A binder for this site on a DUF4440 domain-containing protein from Bacteroidota faced a mixed chemical surface. Aromatic and aliphatic side chains, mostly on strands, lay beside carboxylates, hydroxyls and backbone groups. Covering nonpolar surface releases water favorably, but burying the neighboring polar groups is costly unless they find new partners. All structures and binding effects described here were computed, and none was measured.

The target sequence was: METAEEELIQFEKQWNKAIVGNNVDEIAKFMSADWIIVGSDGITTKSAFLDSVRSGVVKHNRMDAEEMTVKVYENTGIVISLGTSAGAYNDQSFELYEWSSSTYIKKDQKWQCISTMVTAATQKTA

The starting minibinder, of 88 residues, was: GRRGRRRLRDYVSKRFLIYLHIRMRKKYPPSPDTEIVEKGLNKLFKFLNDNDDADDDETRAAVSSLASLARAHGLDAVADALERALAQ

Predicted structure:
């Protein structure tokens, strides 16, 4: 990886691949211990998110980013992604088109995501 | 409508329900009460999946019913989240 921006793009792509693999240990490698995800309902912790994968309450079968915008300031990075998440919630299919904003910290030469926020995206041609 | 009024399902989305369920499981120990409310969450999720064109009043009734169920079974955090969304 040549730049911090390129590193983060590839890091998030690999994280998405791990999520589609539904392997708790692989997914967890990308996340800080205190990672959170924020949606319209509020804050979900890393342990709660991983428990949902471990129990099979949530499974992903596709995560496609159609664009990523990256901003890097020293050891802090933000990746804003537009894309589709698909899978099953208790065996009921879902397909969600969303914006996400993930914040990353580089510590000891390694990136980790410390927070993600998601919101529904509209499909629009300008 | 005169101004584009947002539908409740734009607030209480499938993503909303998934994470509400996840947080509920972490907050409340498994019990007959949590099982009943989890079943309600599954039904509301199915409602949203099956009824893209549902009347907003139908959606509000379904969400309100789940909020009442959660409250009745002592899952106040779940009820609070649904009631906040209903108030929007």
């Amino acid at each position: 990886m040549e730049t911090a921006e390129e590193e983060l793009i590839q890091f998030e792509k690999q994280w998405n691949k791990a999520i589609v693999g539904n392997n708790v240990d692989e997914i967890a490698k990308f996340m800080s211990a205190d990672w959170i995800i924020v949606g319209s309902d509020g804050i979900t912790t890393k342990s709660a998110f991983l428990d949902s994968v471990r129990s099979g309450v949530v499974k992903h079968n596709r995560m496609d980013a159609e664009e990523m915008t990256v901003k890097v300031y020293e050891n802090t990075g933000i990746v804003i992604s537009l894309g589709t998440s698909a899978g099953a919630y208790n065996d009921q299919s879902f397909e969600l088109y969303e914006w996400s904003s993930s914040t990353y910290i580089k510590k000891d030469q390694k990136w980790q995501c410390i927070s993600t926020m998601v919101t529904a995206a509209t499909q629009k041609t300008a | 409508g005169r101004r584009g009024r947002r539908r409740l399902r734009d607030y209480v989305s499938k993503r909303f329900l998934i994470y509400l369920h996840i947080r509920m499981r972490k907050k409340y120990p498994p019990s007959p009460d949590t099982e009943i409310v989890e079943k309600g969450l599954n039904k509301l999720f199915k409602f949203l999946n099956d009824n893209d064109d549902a009347d907003d009043d139908e959606t509000r009734a379904a969400v309100s019913s789940l909020a009442s169920l959660a409250r009745a079974h002592g899952l106040d955090a779940v009820a609070d989240a649904l009631e906040r969304a209903l108030a929007q």

The binder's helix 1 made most of the contacts, while helix 2 lay against the target's Tyr89 to Ser93 segment. Each variant was made from, and compared with, the best design so far, called the incumbent.

Phe16Tyr + Ile22Val left predicted binding about the same. In helix 1, Tyr16 still rested on target Asp41 and also reached Ser40, while the smaller Val22 kept isoleucine's contacts with target Ala48 and Ser52. Both mutations were chemically conservative.

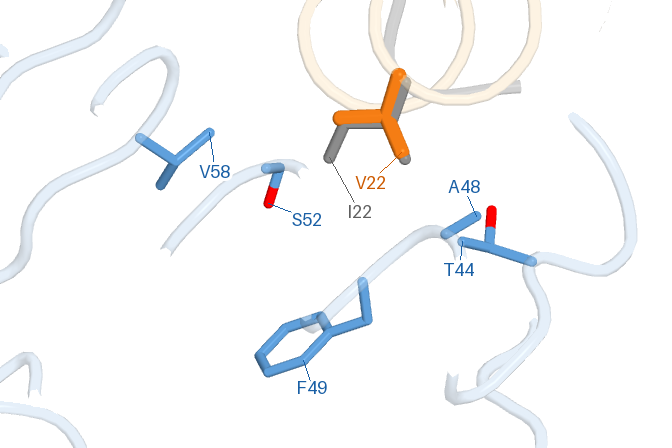
Ile22Val, with the old side chain gray, the new one orange, and target Thr44, Ala48, Phe49 and Ser52 blue. Dashes in these pictures mark polar contacts in a single prediction; some don't hold up in repeat predictions, and the text doesn't count them.

Arg15Val brought neither a predicted gain nor a loss. Valine at this helix 1 position retained target Leu96 but gave up Val118 and the salt bridge to Glu98. That ion pair was apparently dispensable, perhaps because its attraction barely repaid the cost of shedding water.

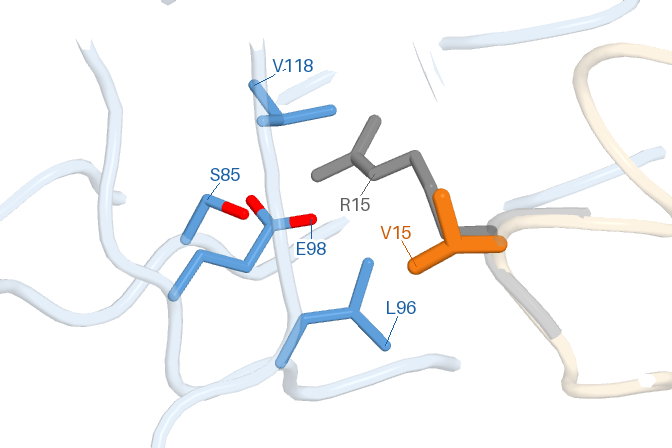
Arg15Val beside target Leu96, Glu98 and Val118.

With Ile18Arg, predicted binding was essentially unchanged. Arginine extended from helix 1 across target Tyr89 and Phe94, as isoleucine had, and added Val58. Its aliphatic stem plausibly stood in for the hydrophobic side chain.

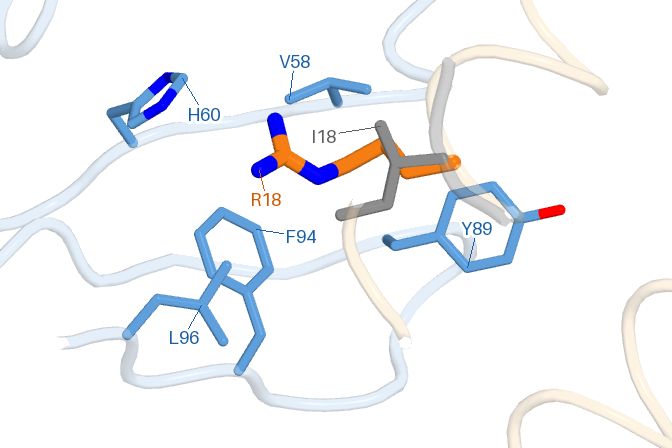
Ile18Arg among target Val58, Tyr89 and Phe94.

Tyr11His made no appreciable difference to predicted binding. This loop residue hydrogen-bonded to target Ser40 through the backbone, an interaction that survived the exchange of rings.

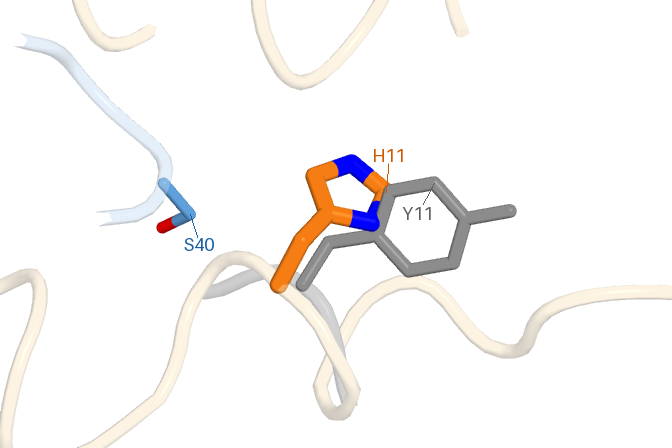
Tyr11His next to target Ser40.

Predicted binding held level with Ile22Leu + Lys46Ser. Leu22 added target Thr44 to its contacts, and Ser46 in helix 2 preserved the backbone hydrogen bond to target Gln92. The salt bridge to target Asp51 passed from binder Lys26 to Arg25, which also bonded to target Ser55, without evident net benefit.

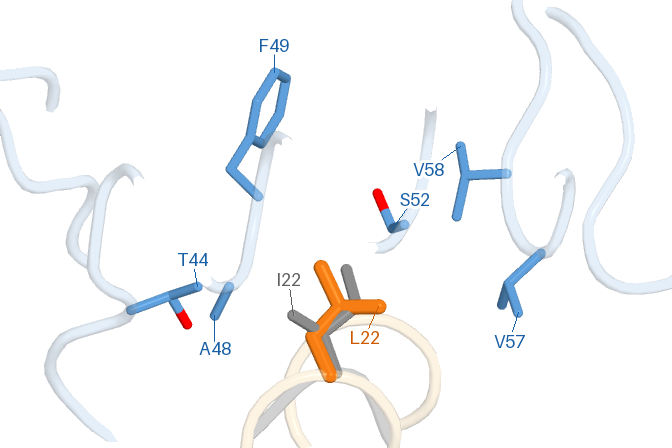
Ile22Leu facing target Thr44, Ala48 and Ser52.

Arg15Phe + Arg25Leu produced a predicted loss. Phe15 covered target Leu96 and Val118 but could not pair with Glu98, and Leu25, further along helix 1, no longer held target Val57. Binder Lys26 also lost its contacts with target Ala48 and Asp51. Either mutation could have contributed, and the starting design remained the incumbent.

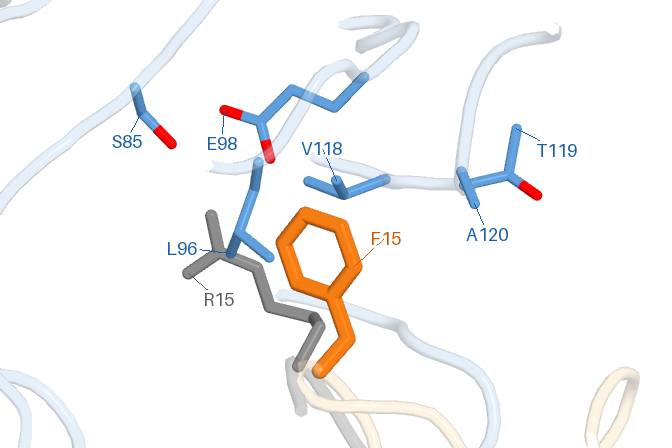
Arg15Phe near target Leu96, Glu98 and Val118.

Predicted binding was stronger with Asp52Pro + Ala81Ser, which became the incumbent. In helix 4, Ala81 had only grazed target Asp41, whereas the serine hydroxyl hydrogen-bonded to it. Binder position 52, in a loop, made no lasting target contact in either form, although proline may have stiffened the loop. The two contributions were not separated.

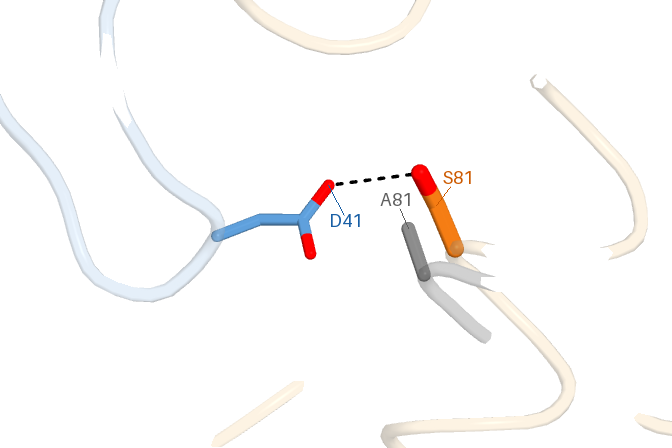
Ala81Ser opposite target Asp41.

Leu41Phe + Asn42Asp roughly matched the new incumbent in predicted binding and was not retained. In helix 2, Phe41 merely brushed target Tyr89, as leucine had. Asp42 kept hydrogen bonds to target Asn90 and Gln92 but lost the one to Tyr89. The incumbent's salt bridge from binder Arg84 to target Asp41 also disappeared, possibly offset by new contacts from binder Tyr19 and Arg23.

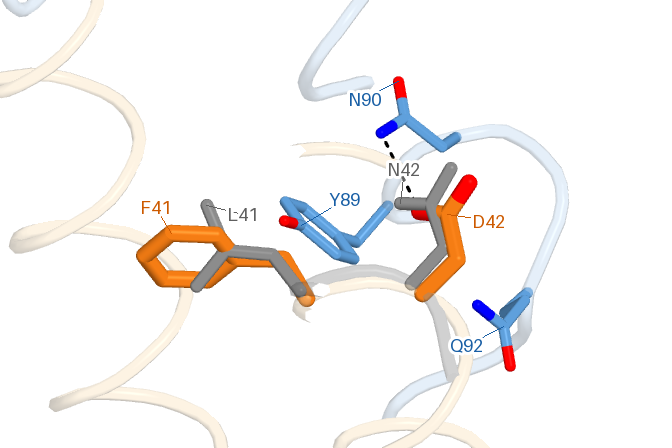
Leu41Phe + Asn42Asp alongside target Tyr89, Asn90 and Gln92.

A large predicted loss followed Ile18His + Phe45Val. Ile18 and Phe45 had approached target Tyr89 from helices 1 and 2, but the variant could not be placed reliably on the target. Making one residue polar while shrinking the other may have undermined a shared hydrophobic patch.

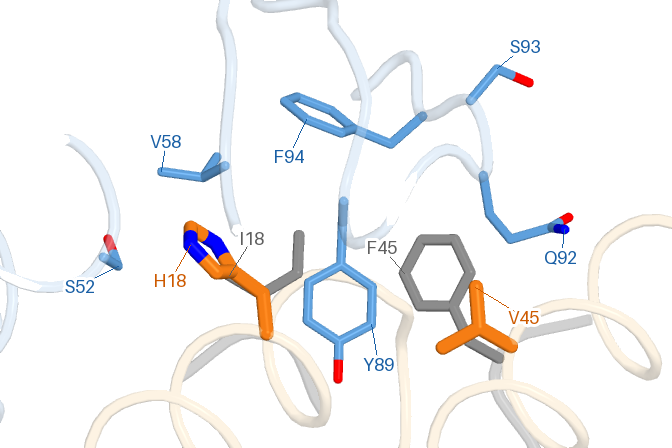
Ile18His + Phe45Val with target Tyr89, Gln92 and Phe94.

Ile22Arg + Arg84Tyr weakened predicted binding. Arg22 added contacts with target Thr44 and Phe49 and a hydrogen bond to Ser52. In helix 4, however, Tyr84 lost the salt bridge to target Asp41, and binder Ser81 lost its hydrogen bond there. The cost could have come from those losses or from partly burying a charge at position 22.

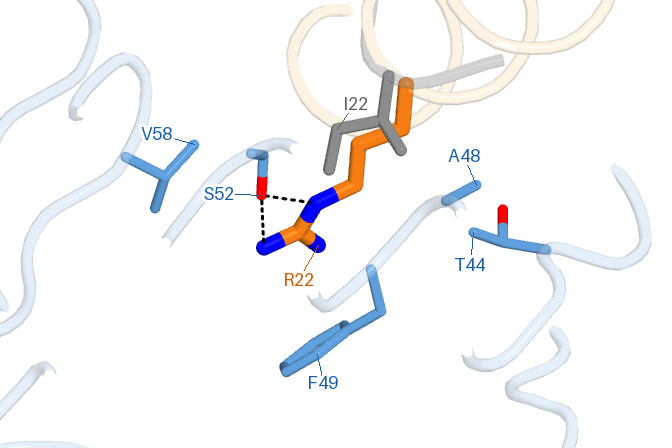
Ile22Arg among target Thr44, Ala48, Phe49 and Ser52.

For Arg15Trp + Arg84Tyr, predicted binding was far weaker. Trp15 lay on target Phe94 and Leu96, leaving Val118 and replacing the Glu98 salt bridge with a hydrogen bond. Binder positions 81 and 84 again released target Asp41. A bulky indole may have compounded the removal of positive charge opposite both carboxylates.

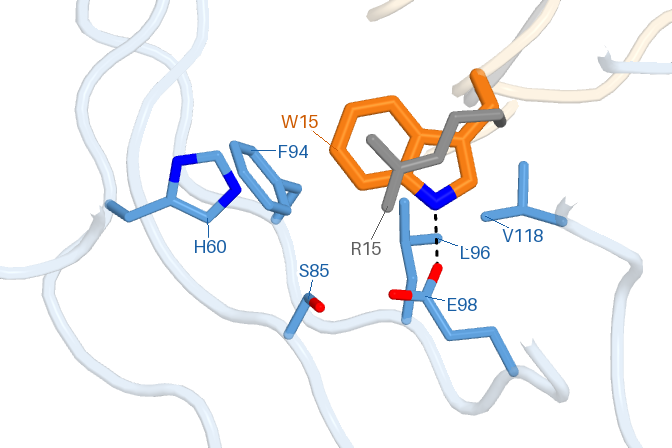
Arg15Trp beside target Phe94, Leu96, Glu98 and Val118.

Phe16Ala + Phe45Tyr resulted in a predicted loss. Ala16 still touched target Asp41, though with less surface to offer, and Tyr45 kept its packing while gaining a hydrogen bond to the backbone of target Ser93. Binder Lys46 lost its bond to target Gln92, and helix 4 its bonds to target Asp41, which may have outweighed the addition.

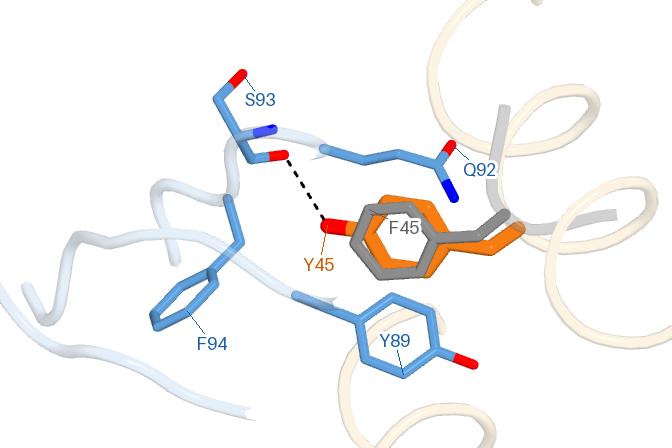
Phe45Tyr against target Tyr89, Gln92 and Ser93.

Predicted binding was weaker with Tyr19Val + Phe45Val. Val19 in helix 1 no longer reached target Ile37, while Val45 still met target Tyr89 and Gln92. Binder Lys14 lost target Leu96, and binder Asn42 switched a hydrogen bond from target Asn90 to Asp91. Valine, small and a poor helix former, may have supported the interface less well than the rings had.

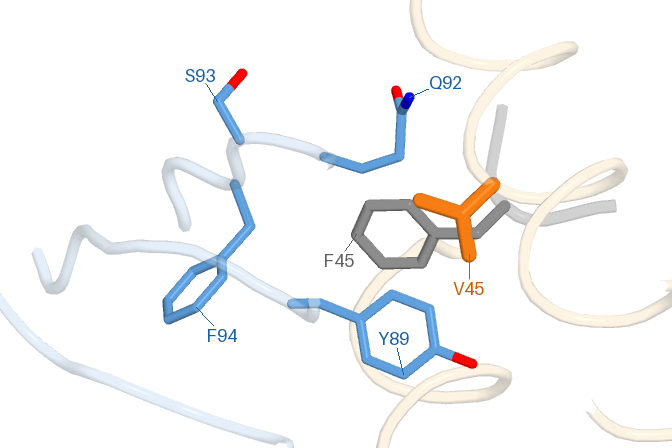
Phe45Val near target Tyr89, Gln92 and Phe94.

Phe16Asn + Arg23Leu gave a large predicted loss. Asn16 exchanged packing on target Asp41 for a hydrogen bond to Ser40. Arg23 in helix 1 had formed a salt bridge with target Asp41 and a hydrogen bond with Thr44, and leucine maintained neither. Binder Arg84 lost its salt bridge too, making the disengagement of target Asp41 a likely cause.

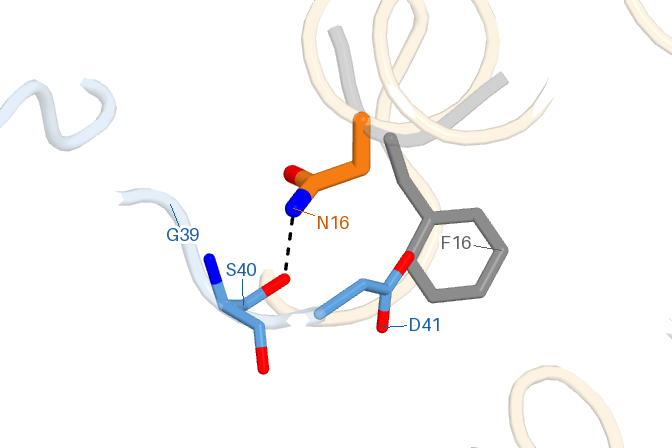
Phe16Asn beside target Gly39, Ser40 and Asp41.

Tyr19Leu gave a predicted gain and was carried forward. Tyrosine had rested on target Ile37, whereas leucine only skimmed Ile37, Gly39 and Thr44, so the contacts did not explain the improvement. Leucine may have fitted more easily or stabilized helix 1.

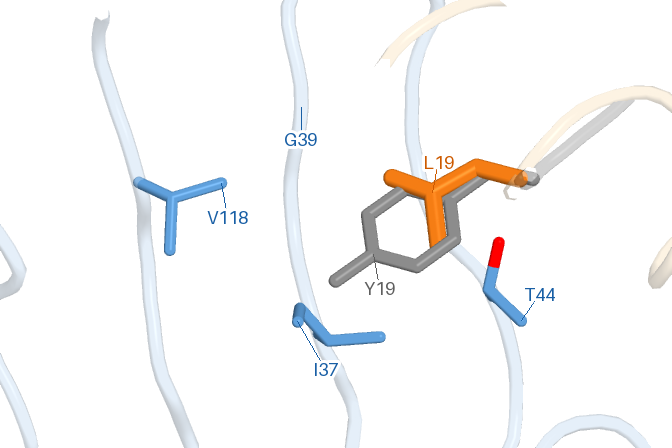
Tyr19Leu facing target Ile37, Gly39 and Thr44.

With Arg25Tyr + Phe45Leu, predicted binding became far weaker. In the incumbent, Arg25 had contacted target Val57, and Phe45 target Tyr89 and Gln92. The variant had no dependable modelled arrangement, leaving its contacts uncertain. Losing the ring at position 45 was a plausible cause, although the mutation at position 25 could also have mattered.

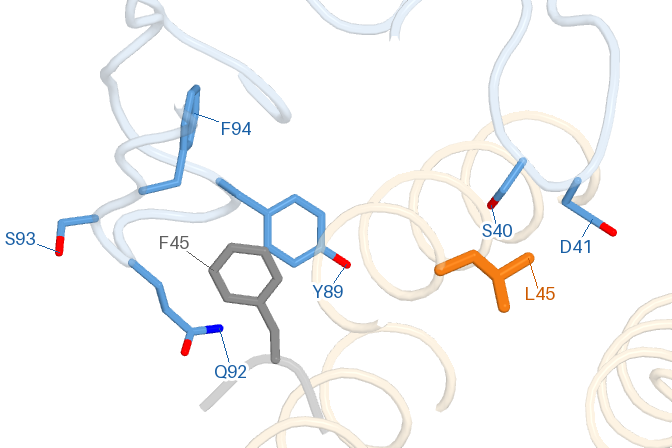
Phe45Leu, with the variant superimposed on the earlier design's pose, near target Tyr89, Gln92 and Phe94.

Arg15Phe on its own weakened predicted binding. The ring kept target Leu96 and Val118 and added Ile37, but the salt bridge to Glu98 was gone. Because valine had lost the same bridge without penalty, albeit in an earlier background, aromatic bulk beside the carboxylate seemed a likelier explanation than loss of charge alone.

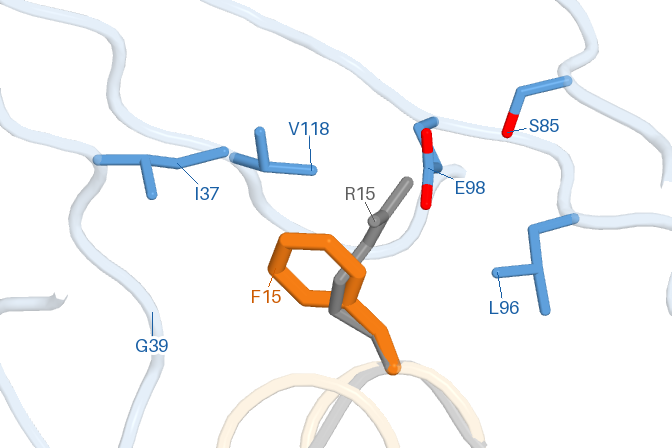
Arg15Phe among target Ile37, Leu96, Glu98 and Val118.

His21Phe + Lys26Ala strengthened predicted binding and became the incumbent. In helix 1, Phe21 gave up histidine's hydrogen bond to target Tyr89 but packed against both Tyr89 and Val57, the latter no longer contacted by binder Arg25. Ala26 lost the salt bridge to target Asp51 and scarcely reached Ala48, while binder Asn42 gained packing on target Tyr89. Better nonpolar coverage and alanine's preference for helices could each have helped.

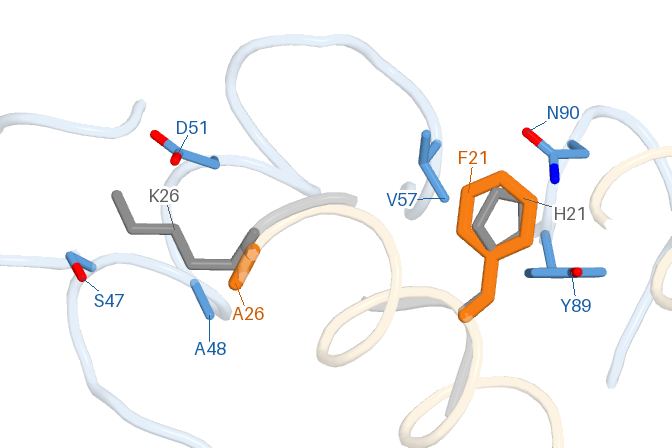
His21Phe + Lys26Ala with target Ala48, Asp51, Val57 and Tyr89.

The best design overall therefore carried Tyr19Leu + His21Phe + Lys26Ala + Asp52Pro + Ala81Ser. Its predicted binding was far stronger than that of the starting design, and its interface was modelled with confidence.

Its sequence was: GRRGRRRLRDYVSKRFLILLFIRMRAKYPPSPDTEIVEKGLNKLFKFLNDNPDADDDETRAAVSSLASLARAHGLDAVADSLERALAQ

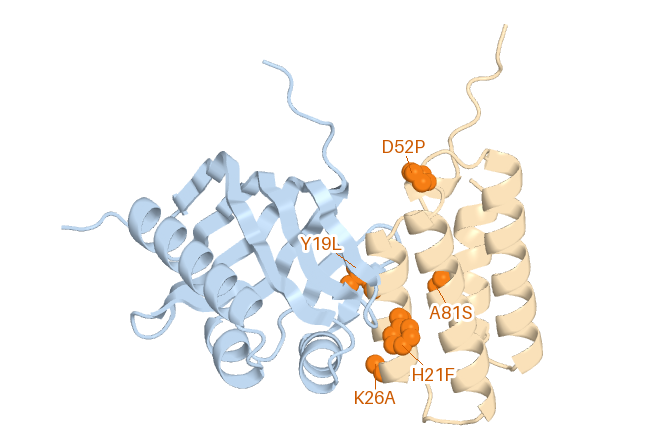
The final complex, with the target pale blue, the binder pale orange, and side chains that differ from the start as orange spheres.

The predictions favored a binder that surrounded target Tyr89 with hydrophobic side chains, namely Ile18, Phe21 and Phe45, while binder Ile22 covered target Ala48 and Ser52. Position 18 also accepted arginine, position 22 accepted other aliphatic residues, and position 19 preferred leucine to tyrosine. Around target Asp41, they favored positive charges and hydrogen-bond donors, supplied by binder Arg23, Ser81 and Arg84, with Phe16 packed alongside. Binder Asn42, Lys46 and Asn49 hydrogen-bonded along the target's Tyr89 to Ser93 segment, and binder Lys14 and Arg15 covered target Leu96.

The predictions argued most directly against aromatic bulk at binder position 15. Replacing Phe45, Arg23, Arg25 or Arg84 also always accompanied a predicted loss, although each was changed only together with another mutation. The salt bridges to target Glu98 and Asp51 appeared expendable, and extra contacts alone were no assurance of a predicted gain.